# Tuning an antibody against a helix-turn-helix regulator

The target is a helix-turn-helix transcriptional regulator from Acetomicrobium: MAKVGSRFKKIFKEAQQHPAYWMEDLRLQFLEGISAIMESQGITQKELADRMAVSEAYISRVFNDNVEKNFTLNTLVELSKAVNAEVKIIVTPQKSKGV

The starting antibody Fv, numbered sequentially along each chain: VH: QVQLVQSGAEVKKPGSSVKVSCKASGGTDESGRYGWVRQAPGQGLEWVGSVLDDGSFTNYARKFQGRVTITADKSSNIAYMELTSLRFEDTAVYYCARADKSLYDSDDGYSGLLYDVWGQGTTVTVSS VL: QSALTQPPSASGSPGQSVTISCTGTYNDVEDFDGVSWYQQHAGKVPKLMIFEDSNRPSGVPDRFSGSKSGNTASLTVSGLQAEDEADYYCSSRDKGNMGLVFGGGTKLTVL

Modelled complex:
């Protein structure tokens, strides 16, 4: 039996467990936080673009999400500053296998 | 055409403060951004900070953080830059500047951080 | 210190072409943002010559051209004239800070 098929499936499953797969979850959590602040402060996407000195098209692409694109740290910081927010990153140990 | 007229020259002592004004005339209703740039004698251009023309958002260069306050009032079309705790090295010409809105109406990400309209400059001299 | 490096001086004879470089620092892990170029004659206010790497504002002669390759932007002045003698500054976005940074400036001398 050719090992190419089973090696490919193993690589595929391992990719699903890698940072790229979970970066989308982090990106969505961050953007949900930014959006909540924008809504509570009445900041529109146009206002966000003005604050960041970028185009509205750029901001629209940031919030349209069928993307594997991750943020640079610079972009994450800029978005947070534009809504007068701080970002803190918390890293927690994974749970031990239980019972 | 947008024109920027700045307040007159100032002579200040070390440790004091200065507030420079920049009045825009002939402007558009669309939003814009004032920038402040300084130039010490014989030196290059140095960005100080910027403010949206309605005063709602400011940015400062790290070097000036804590010593500079930049404000703007949309109803009067005046922006201000105040620099505190003046030192001899703060002696410079201080320019306000702004982009014509048409130059940053691009859809490729560019906006708000170029200056095609400049005030005449305000000389601030820090001297004992 | 500026994050954009320019040669402190450049020179050329009338009719020649001169190129001034502007190199960003490595801490730019994103695409190099659109570069602008400013001309400043002695005792005058700066004048925008190039924006978004290569675009000329209305009224700027087409002998001024801008380009970018990798992390280096270039201003080329062709058909050099005596009136081109001035200081030239590049500028770019200071990423993360949403601010602006200028290069140290290049004094262009027309011989």
């Amino acid at each position: 039996m050719a090992k190419v098929g089973s090696r490919f499936k193993k690589i595929f499953k391992e990719a699903q467990q890698h940072p790229a797969y979970w970066m989308e979850d982090l990106r969505l959590q961050f953007l949900e936080g930014i959006s909540a602040i924008m809504e509570s402060q009445g900041i529109t996407q146009k206002e966000l673009a003005d604050r960041m000195a970028v185009s509205e098209a750029y901001i629209s692409r940031v919030f349209n999400d069928n993307v594997e694109k991750n943020f640079t740290l610079n972009t994450l910081v800029e978005l947070s500053k534009a809504v007068n927010a701080e970002v803190k990153i918390i890293v927690t140990p994974q749970k031990s296998k239980g019972v | 055409q947008v024109q920027l007229v700045q307040s007159g020259a100032e002579v200040k002592k070390p440790g004091s403060s200065v507030k420079v004004s920049c009045k825009a005339s002939g402007g558009t209703d669309e939003s814009g951004r004032y920038g402040w740039v300084r130039q010490a004698p014989g030196q290059g251009l140095e960005w100080v900070g910027s403010v949206l023309d309605d005063g709602s958002f400011t940015n400062y260069a790290r070097k000036f953080q804590g010593r500079v306050t930049i404000t703007a009032d949309k109803s009067s079309n005046i922006a201000y830059m105040e620099l505190t705790s003046l030192r001899f090295e703060d002696t410079a010409v201080y320019y306000c500047a702004r982009a014509d809105k048409s130059l940053y109406d691009s859809d490729d990400g560019y906006s708000g951080l170029l200056y095609d309209v400049w005030g005449q400059g305000t000389t601030v001299t820090v001297s004992s | 210190q500026s994050a954009l490096t320019q040669p402190p001086s450049a020179s050329g004879s009338p009719g020649q072409s001169v190129t001034i470089s502007c190199t960003g620092t490595y801490n730019d892990v994103e695409d190099f943002d659109g570069v602008s170029w400013y001309q400043q004659h002695a005792g005058k206010v700066p004048k925008l010559m190039i924006f978004e790497d290569s675009n000329r504002p209305s009224g700027v002669p087409d002998r001024f051209s801008g380009s970018k390759s990798g992390n280096t932007a270039s201003l080329t002045v062709s058909g050099l004239q005596a009136e081109d003698e001035a200081d030239y500054y590049c500028s770019s976005r200071d990423k993360g800070n949403m601010g602006l940074v200028f290069g140290g400036g290049t004094k262009l001398t027309v011989l």

All structures and outcomes here are computed predictions, untested by experiment.

## Heavy S31→R / heavy D108→E / light D53→A

What happens when CDR-H1 gains an arginine, a CDR-H3 acid lengthens and CDR-L2 loses an acid?

Result: The mutant is predicted to bind better and becomes the incumbent, carrying all three changes forward. Heavy S31 hydrogen-bonds to target D50, whereas the longer, positive arginine forms salt bridges with both target E47 and D50. That pairing probably contributes, since the other two positions make no steady contact, but no change is tested alone.

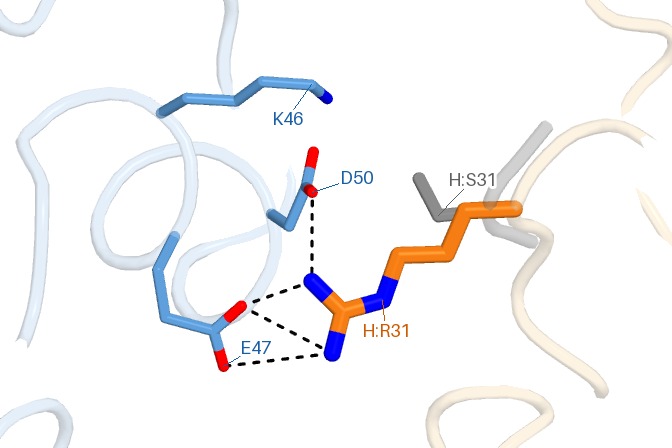
Heavy S31→R beside target K46, E47 and D50, with the old side chain gray, the new orange and target residues blue. Each close-up shows one of several predicted models, with close polar atoms joined by dashes; a bond that most other predictions lack is treated as absent in the text.

## Heavy R33→W / heavy D107→S / light D31→Y

How does trading three charged loop residues for neutral ones fare?

Result: It is predicted to weaken binding. Heavy R33, in CDR-H1, hydrogen-bonds to the backbone of target D50 and R51; tryptophan only rests against D50. Heavy S107 gains a backbone hydrogen bond to target S55, but heavy F57 loses contact with target K81.

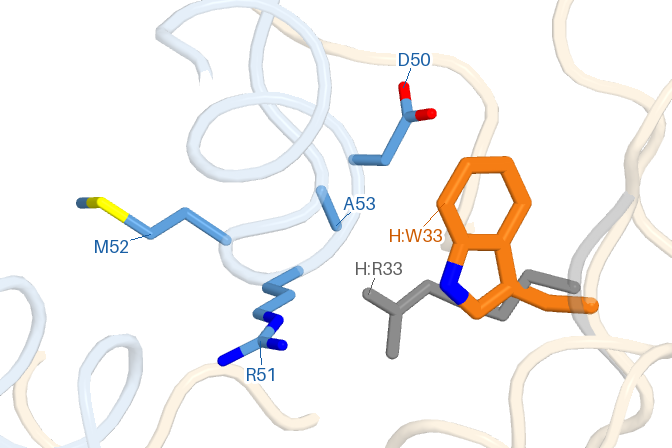
Heavy R33→W with target D50, R51, M52 and A53.

## Light R93→I / light G96→S

What if CDR-L3 takes an isoleucine and a serine?

Result: This mutant is predicted to bind far worse. Light R93 pairs with target E78 and hydrogen-bonds to the backbone of target M52 and A53, while light G96's backbone bonds to target E78 and K81. Neither replacement holds a steady contact, and the antibody shifts.

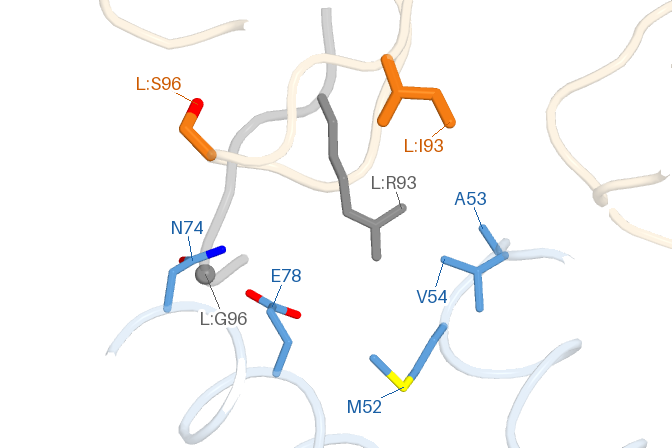
Light R93→I / G96→S with target M52, A53, V54, N74 and E78.

## Heavy R33→W / heavy Y104→W / light D31→Y

What do large aromatics do in CDR-H1, CDR-H3 and CDR-L1?

Result: They are predicted to diminish binding. Heavy W33 keeps the backbone bond to target D50 but exchanges the one to R51 for packing, and light R93 loses its bond to target A53. Heavy W104 and light Y31 find no lasting partner.

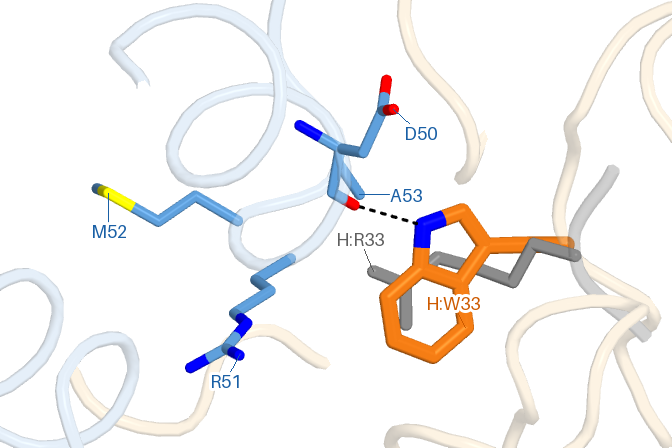
Heavy R33→W beside target D50 through A53.

## Heavy L52→A / heavy F57→Y / light G96→L

What follows from reshaping CDR-H2 and enlarging a CDR-L3 glycine?

Result: Binding is predicted to weaken sharply. In the incumbent, heavy L52 lies against target D50 and R51, and heavy F57 against target R51, K81 and A82. The mutant cannot be placed reliably, so lost packing or crowding at light 96 remains a guess.

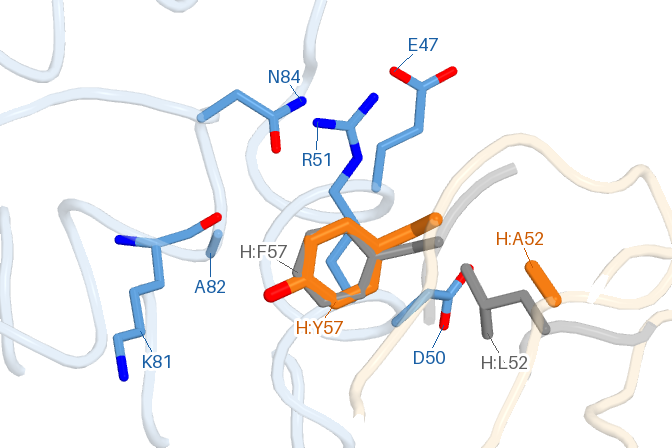
Heavy L52→A / F57→Y with target E47, D50, R51, K81, A82 and N84.

## Heavy R31→K / light K95→G / light M98→L

How do two conservative swaps and a new CDR-L3 glycine compare with the incumbent?

Result: The mutant is predicted to bind worse. Heavy K31 keeps the salt bridge to target D50 but loses E47, suggesting that arginine's broader head spans the acids better. Light L98 preserves methionine's packing against target M52, E78 and K81, but light G95 only grazes target N74, where lysine rests.

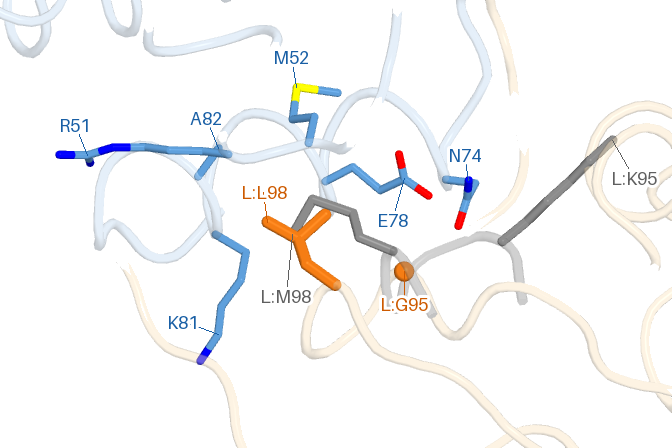
Light K95→G / M98→L with target M52, N74, E78, K81 and A82.

## Heavy L52→F / heavy G112→S / light R93→K

What if lysine replaces the CDR-L3 arginine while two heavy loop residues grow?

Result: The changes are predicted to diminish binding greatly. Despite its charge, light K93 loses the salt bridge to target E78 and the backbone bonds, merely leaning on target A53. Arginine's hydrogen-bonding geometry may therefore matter. Heavy F52 loses contact with target D50, though heavy S112 gains a hydrogen bond there.

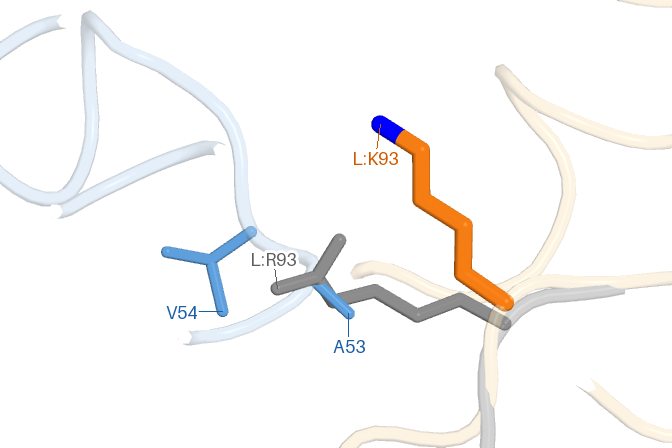
Light R93→K near target A53 and V54, with the old binder overlaid on the new pose.

## Heavy F57→E / light E30→N / light M98→N

What comes of making two hydrophobic residues polar and neutralizing a CDR-L1 acid?

Result: The mutant is predicted to bind much worse, with no dependable placement. Heavy F57 and light M98 together cover target R51, M52, E78, K81 and A82. Even charged residues have nonpolar stems, which polar replacements plausibly cover less well.

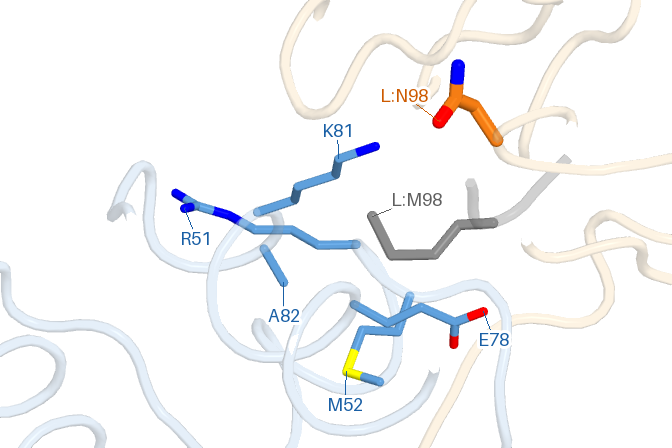
Light M98→N, overlaid on the earlier pose, with target R51, M52, E78, K81 and A82.

## Heavy G109→D / heavy Y110→N / light N97→R

How do new charges in both CDR3 loops fare alongside removal of a tyrosine?

Result: They are predicted to weaken binding substantially. These positions at most brush the target, before or after. Heavy F57 and light G96 both lose target K81, but the contacts do not explain so large a drop.

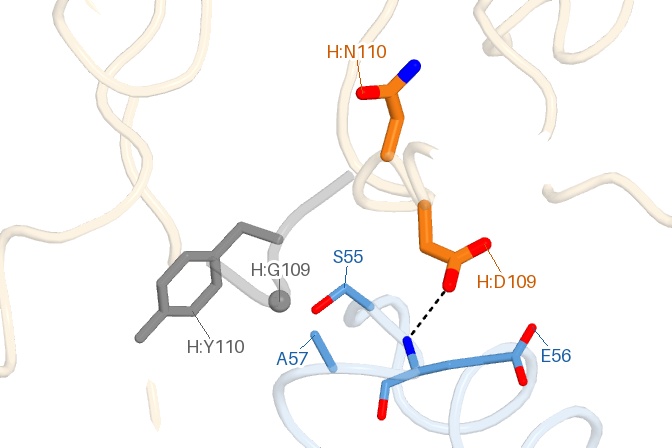
Heavy G109→D / Y110→N near target S55, E56 and A57, with the old binder overlaid on the new pose.

## Heavy R33→S / heavy G109→K

What if CDR-H1 loses a positive charge and CDR-H3 gains one?

Result: Predicted binding is about unchanged, and the incumbent stays. Serine gives up heavy R33's bonds to the target backbone, and heavy K109 only skims target S55. A new salt bridge from heavy K101 to target D50 may compensate.

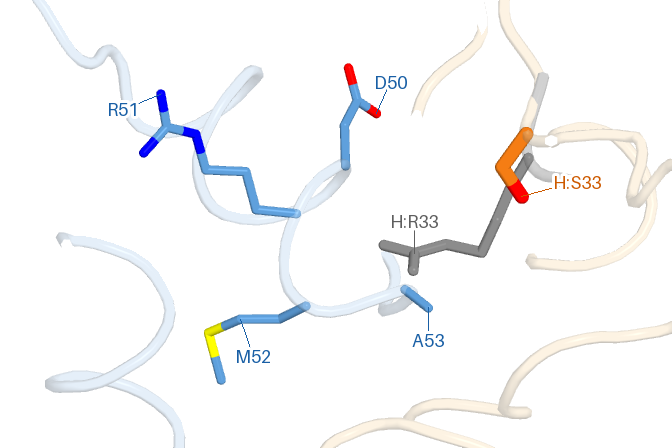
Heavy R33→S with target D50 through A53.

## Heavy R33→D / heavy S56→D

What do aspartates do in CDR-H1 and CDR-H2?

Result: The pair is predicted to diminish binding severely, leaving no trustworthy arrangement. In the incumbent, heavy R33 sits by target D50 and heavy S56 by target E47, so repulsion between acids is a reasonable inference.

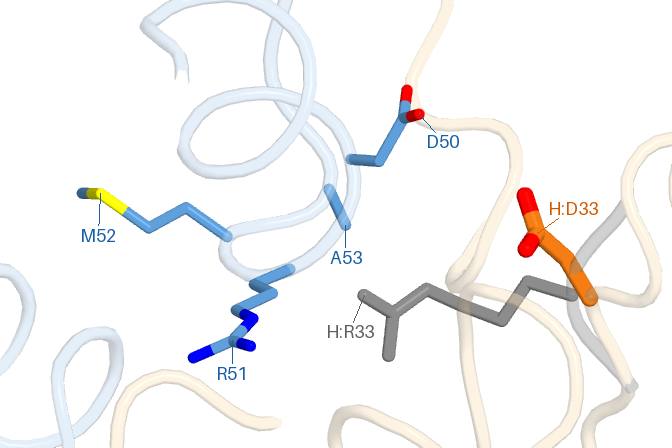
Heavy R33→D, overlaid on the earlier pose, with target D50 through A53.

## Heavy R33→W / light K95→P

How does the CDR-H1 tryptophan fare with a CDR-L3 proline?

Result: This mutant is predicted to bind worse. Proline keeps the contact with target N74, but tryptophan again forfeits the bond to target R51's backbone. Heavy F57 and L113 also lose packing against target K81 and A53, perhaps as the loops accommodate the ring.

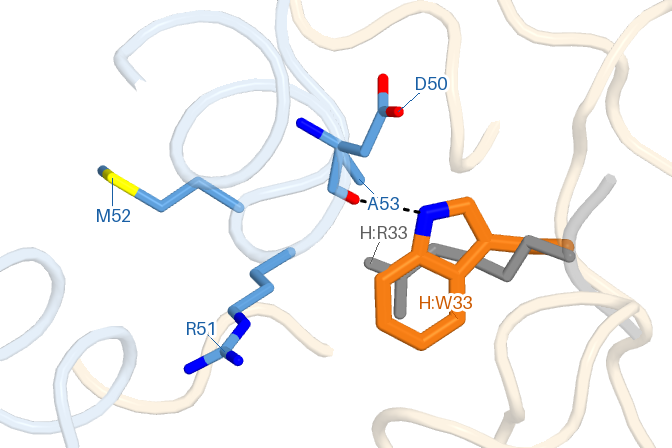
Heavy R33→W near target D50, R51, M52 and A53.

## Light R93→W / light N97→E

What happens with tryptophan and glutamate in CDR-L3?

Result: Binding is predicted to weaken greatly. The complex is too uncertain to read contacts from, but neutral tryptophan cannot reproduce light R93's salt bridge to target E78.

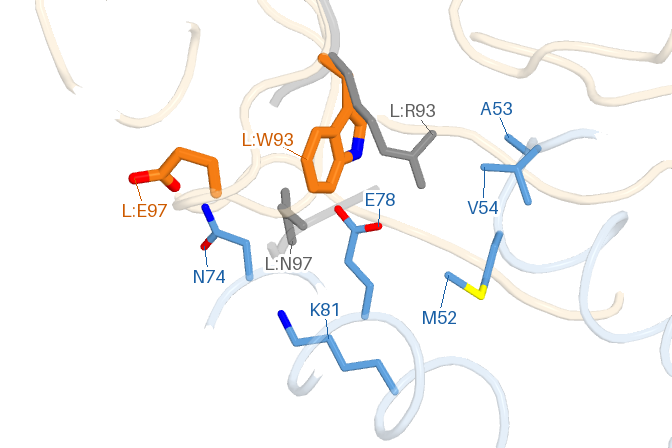
Light R93→W / N97→E, overlaid on the earlier pose, with target M52, A53, E78 and K81.

## Heavy G109→W / light R93→L

What about a hydrophobic residue in each CDR3?

Result: The mutant is predicted to bind far worse, and its position on the target is unresolved. Leucine's side chain offers neither charge nor hydrogen bonds, so losing light R93 is a likely cause, though heavy W109 may contribute.

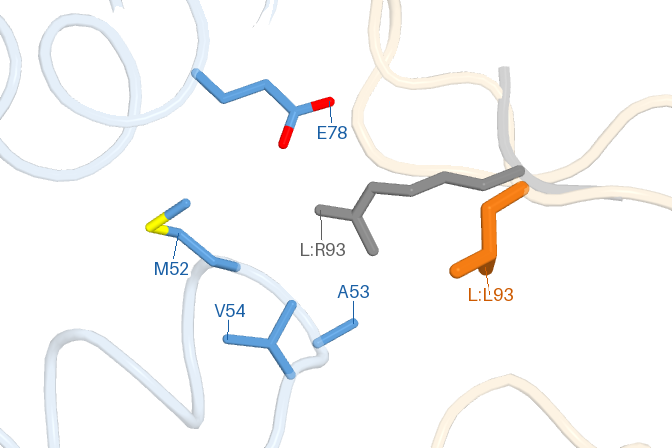
Light R93→L, overlaid on the earlier pose, with target M52, A53, V54 and E78.

## Heavy Y104→W / light N97→D

What does a larger CDR-H3 ring do alongside a CDR-L3 aspartate?

Result: Together they are predicted to boost binding, and this mutant becomes the incumbent. Heavy Y104 has no steady contact, whereas tryptophan lies against target D50, A53 and V54, hydrogen-bonds to D50 and pairs backbones with target S55. Light 97 goes from a glancing contact to a backbone hydrogen bond with target K81. Heavy N59 and K101 gain bonds to target K81 and D50, although light R93 and G96 lose theirs to target A53 and K81. The same tryptophan finds no partner alongside heavy W33 and light Y31, so its value seems to depend on context.

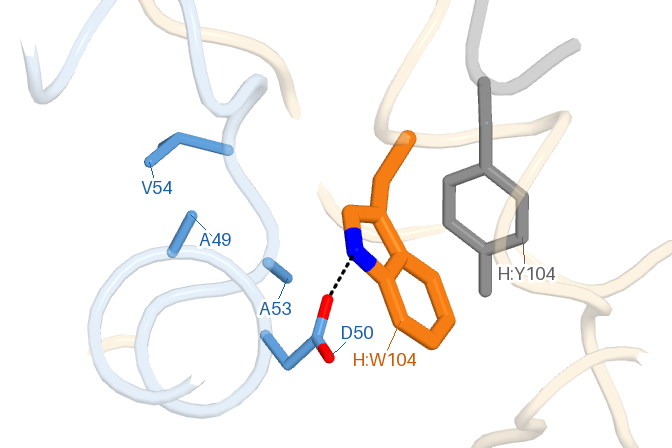
Heavy Y104→W with target A49, D50, A53 and V54.

## Heavy R33→W / heavy S102→E / heavy D105→E

How does the CDR-H1 tryptophan fare with two CDR-H3 glutamates?

Result: The combination is predicted to weaken binding sharply. Heavy W33 loses the bond to target R51's backbone, and heavy E105 loses aspartate's bond to target E56's backbone. Heavy K101's salt bridge to E56 also disappears, while heavy E102 adds no lasting contact.

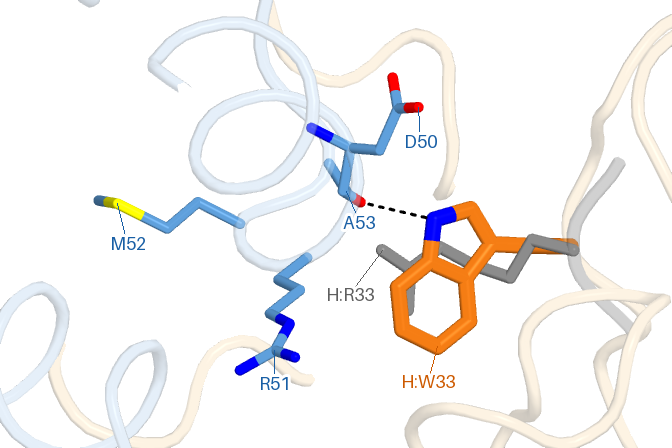
Heavy R33→W alongside target D50 through A53.

## The best design

The best design carries heavy S31→R / Y104→W / D108→E and light D53→A / N97→D. It is predicted to bind better than the start, with moderate confidence in the modelled interface.

Its sequence: VH: QVQLVQSGAEVKKPGSSVKVSCKASGGTDERGRYGWVRQAPGQGLEWVGSVLDDGSFTNYARKFQGRVTITADKSSNIAYMELTSLRFEDTAVYYCARADKSLWDSDEGYSGLLYDVWGQGTTVTVSS VL: QSALTQPPSASGSPGQSVTISCTGTYNDVEDFDGVSWYQQHAGKVPKLMIFEASNRPSGVPDRFSGSKSGNTASLTVSGLQAEDEADYYCSSRDKGDMGLVFGGGTKLTVL

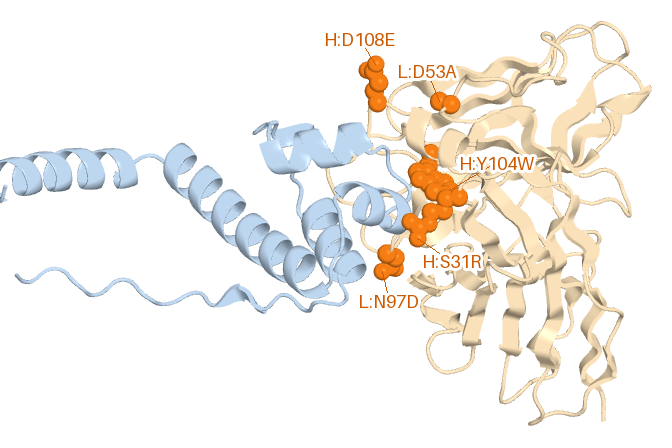
The whole final complex, with the target pale blue, the binder pale orange and side chains that differ from the start as orange spheres.

## What this target wants

The predictions favor positive side chains facing the target's acids: heavy R31 at target E47 and D50, heavy K101 at target D50 and E56, and especially light R93 at target E78. Every mutant replacing light R93 fares far worse, even with lysine, though each carries other changes.

They also favor hydrophobic cover from heavy L52, heavy F57 and light M98 around target R51, M52 and K81, and heavy W104 over target A53 and V54 in combination with light D97. Light 96 appears best left as glycine, its backbone bonding to target E78.

They disfavor new acids near target E47 and D50, polar replacements for the hydrophobic cover, and tryptophan at heavy 33. Arginine there bonds to the target backbone, although serine is tolerated alongside heavy K109.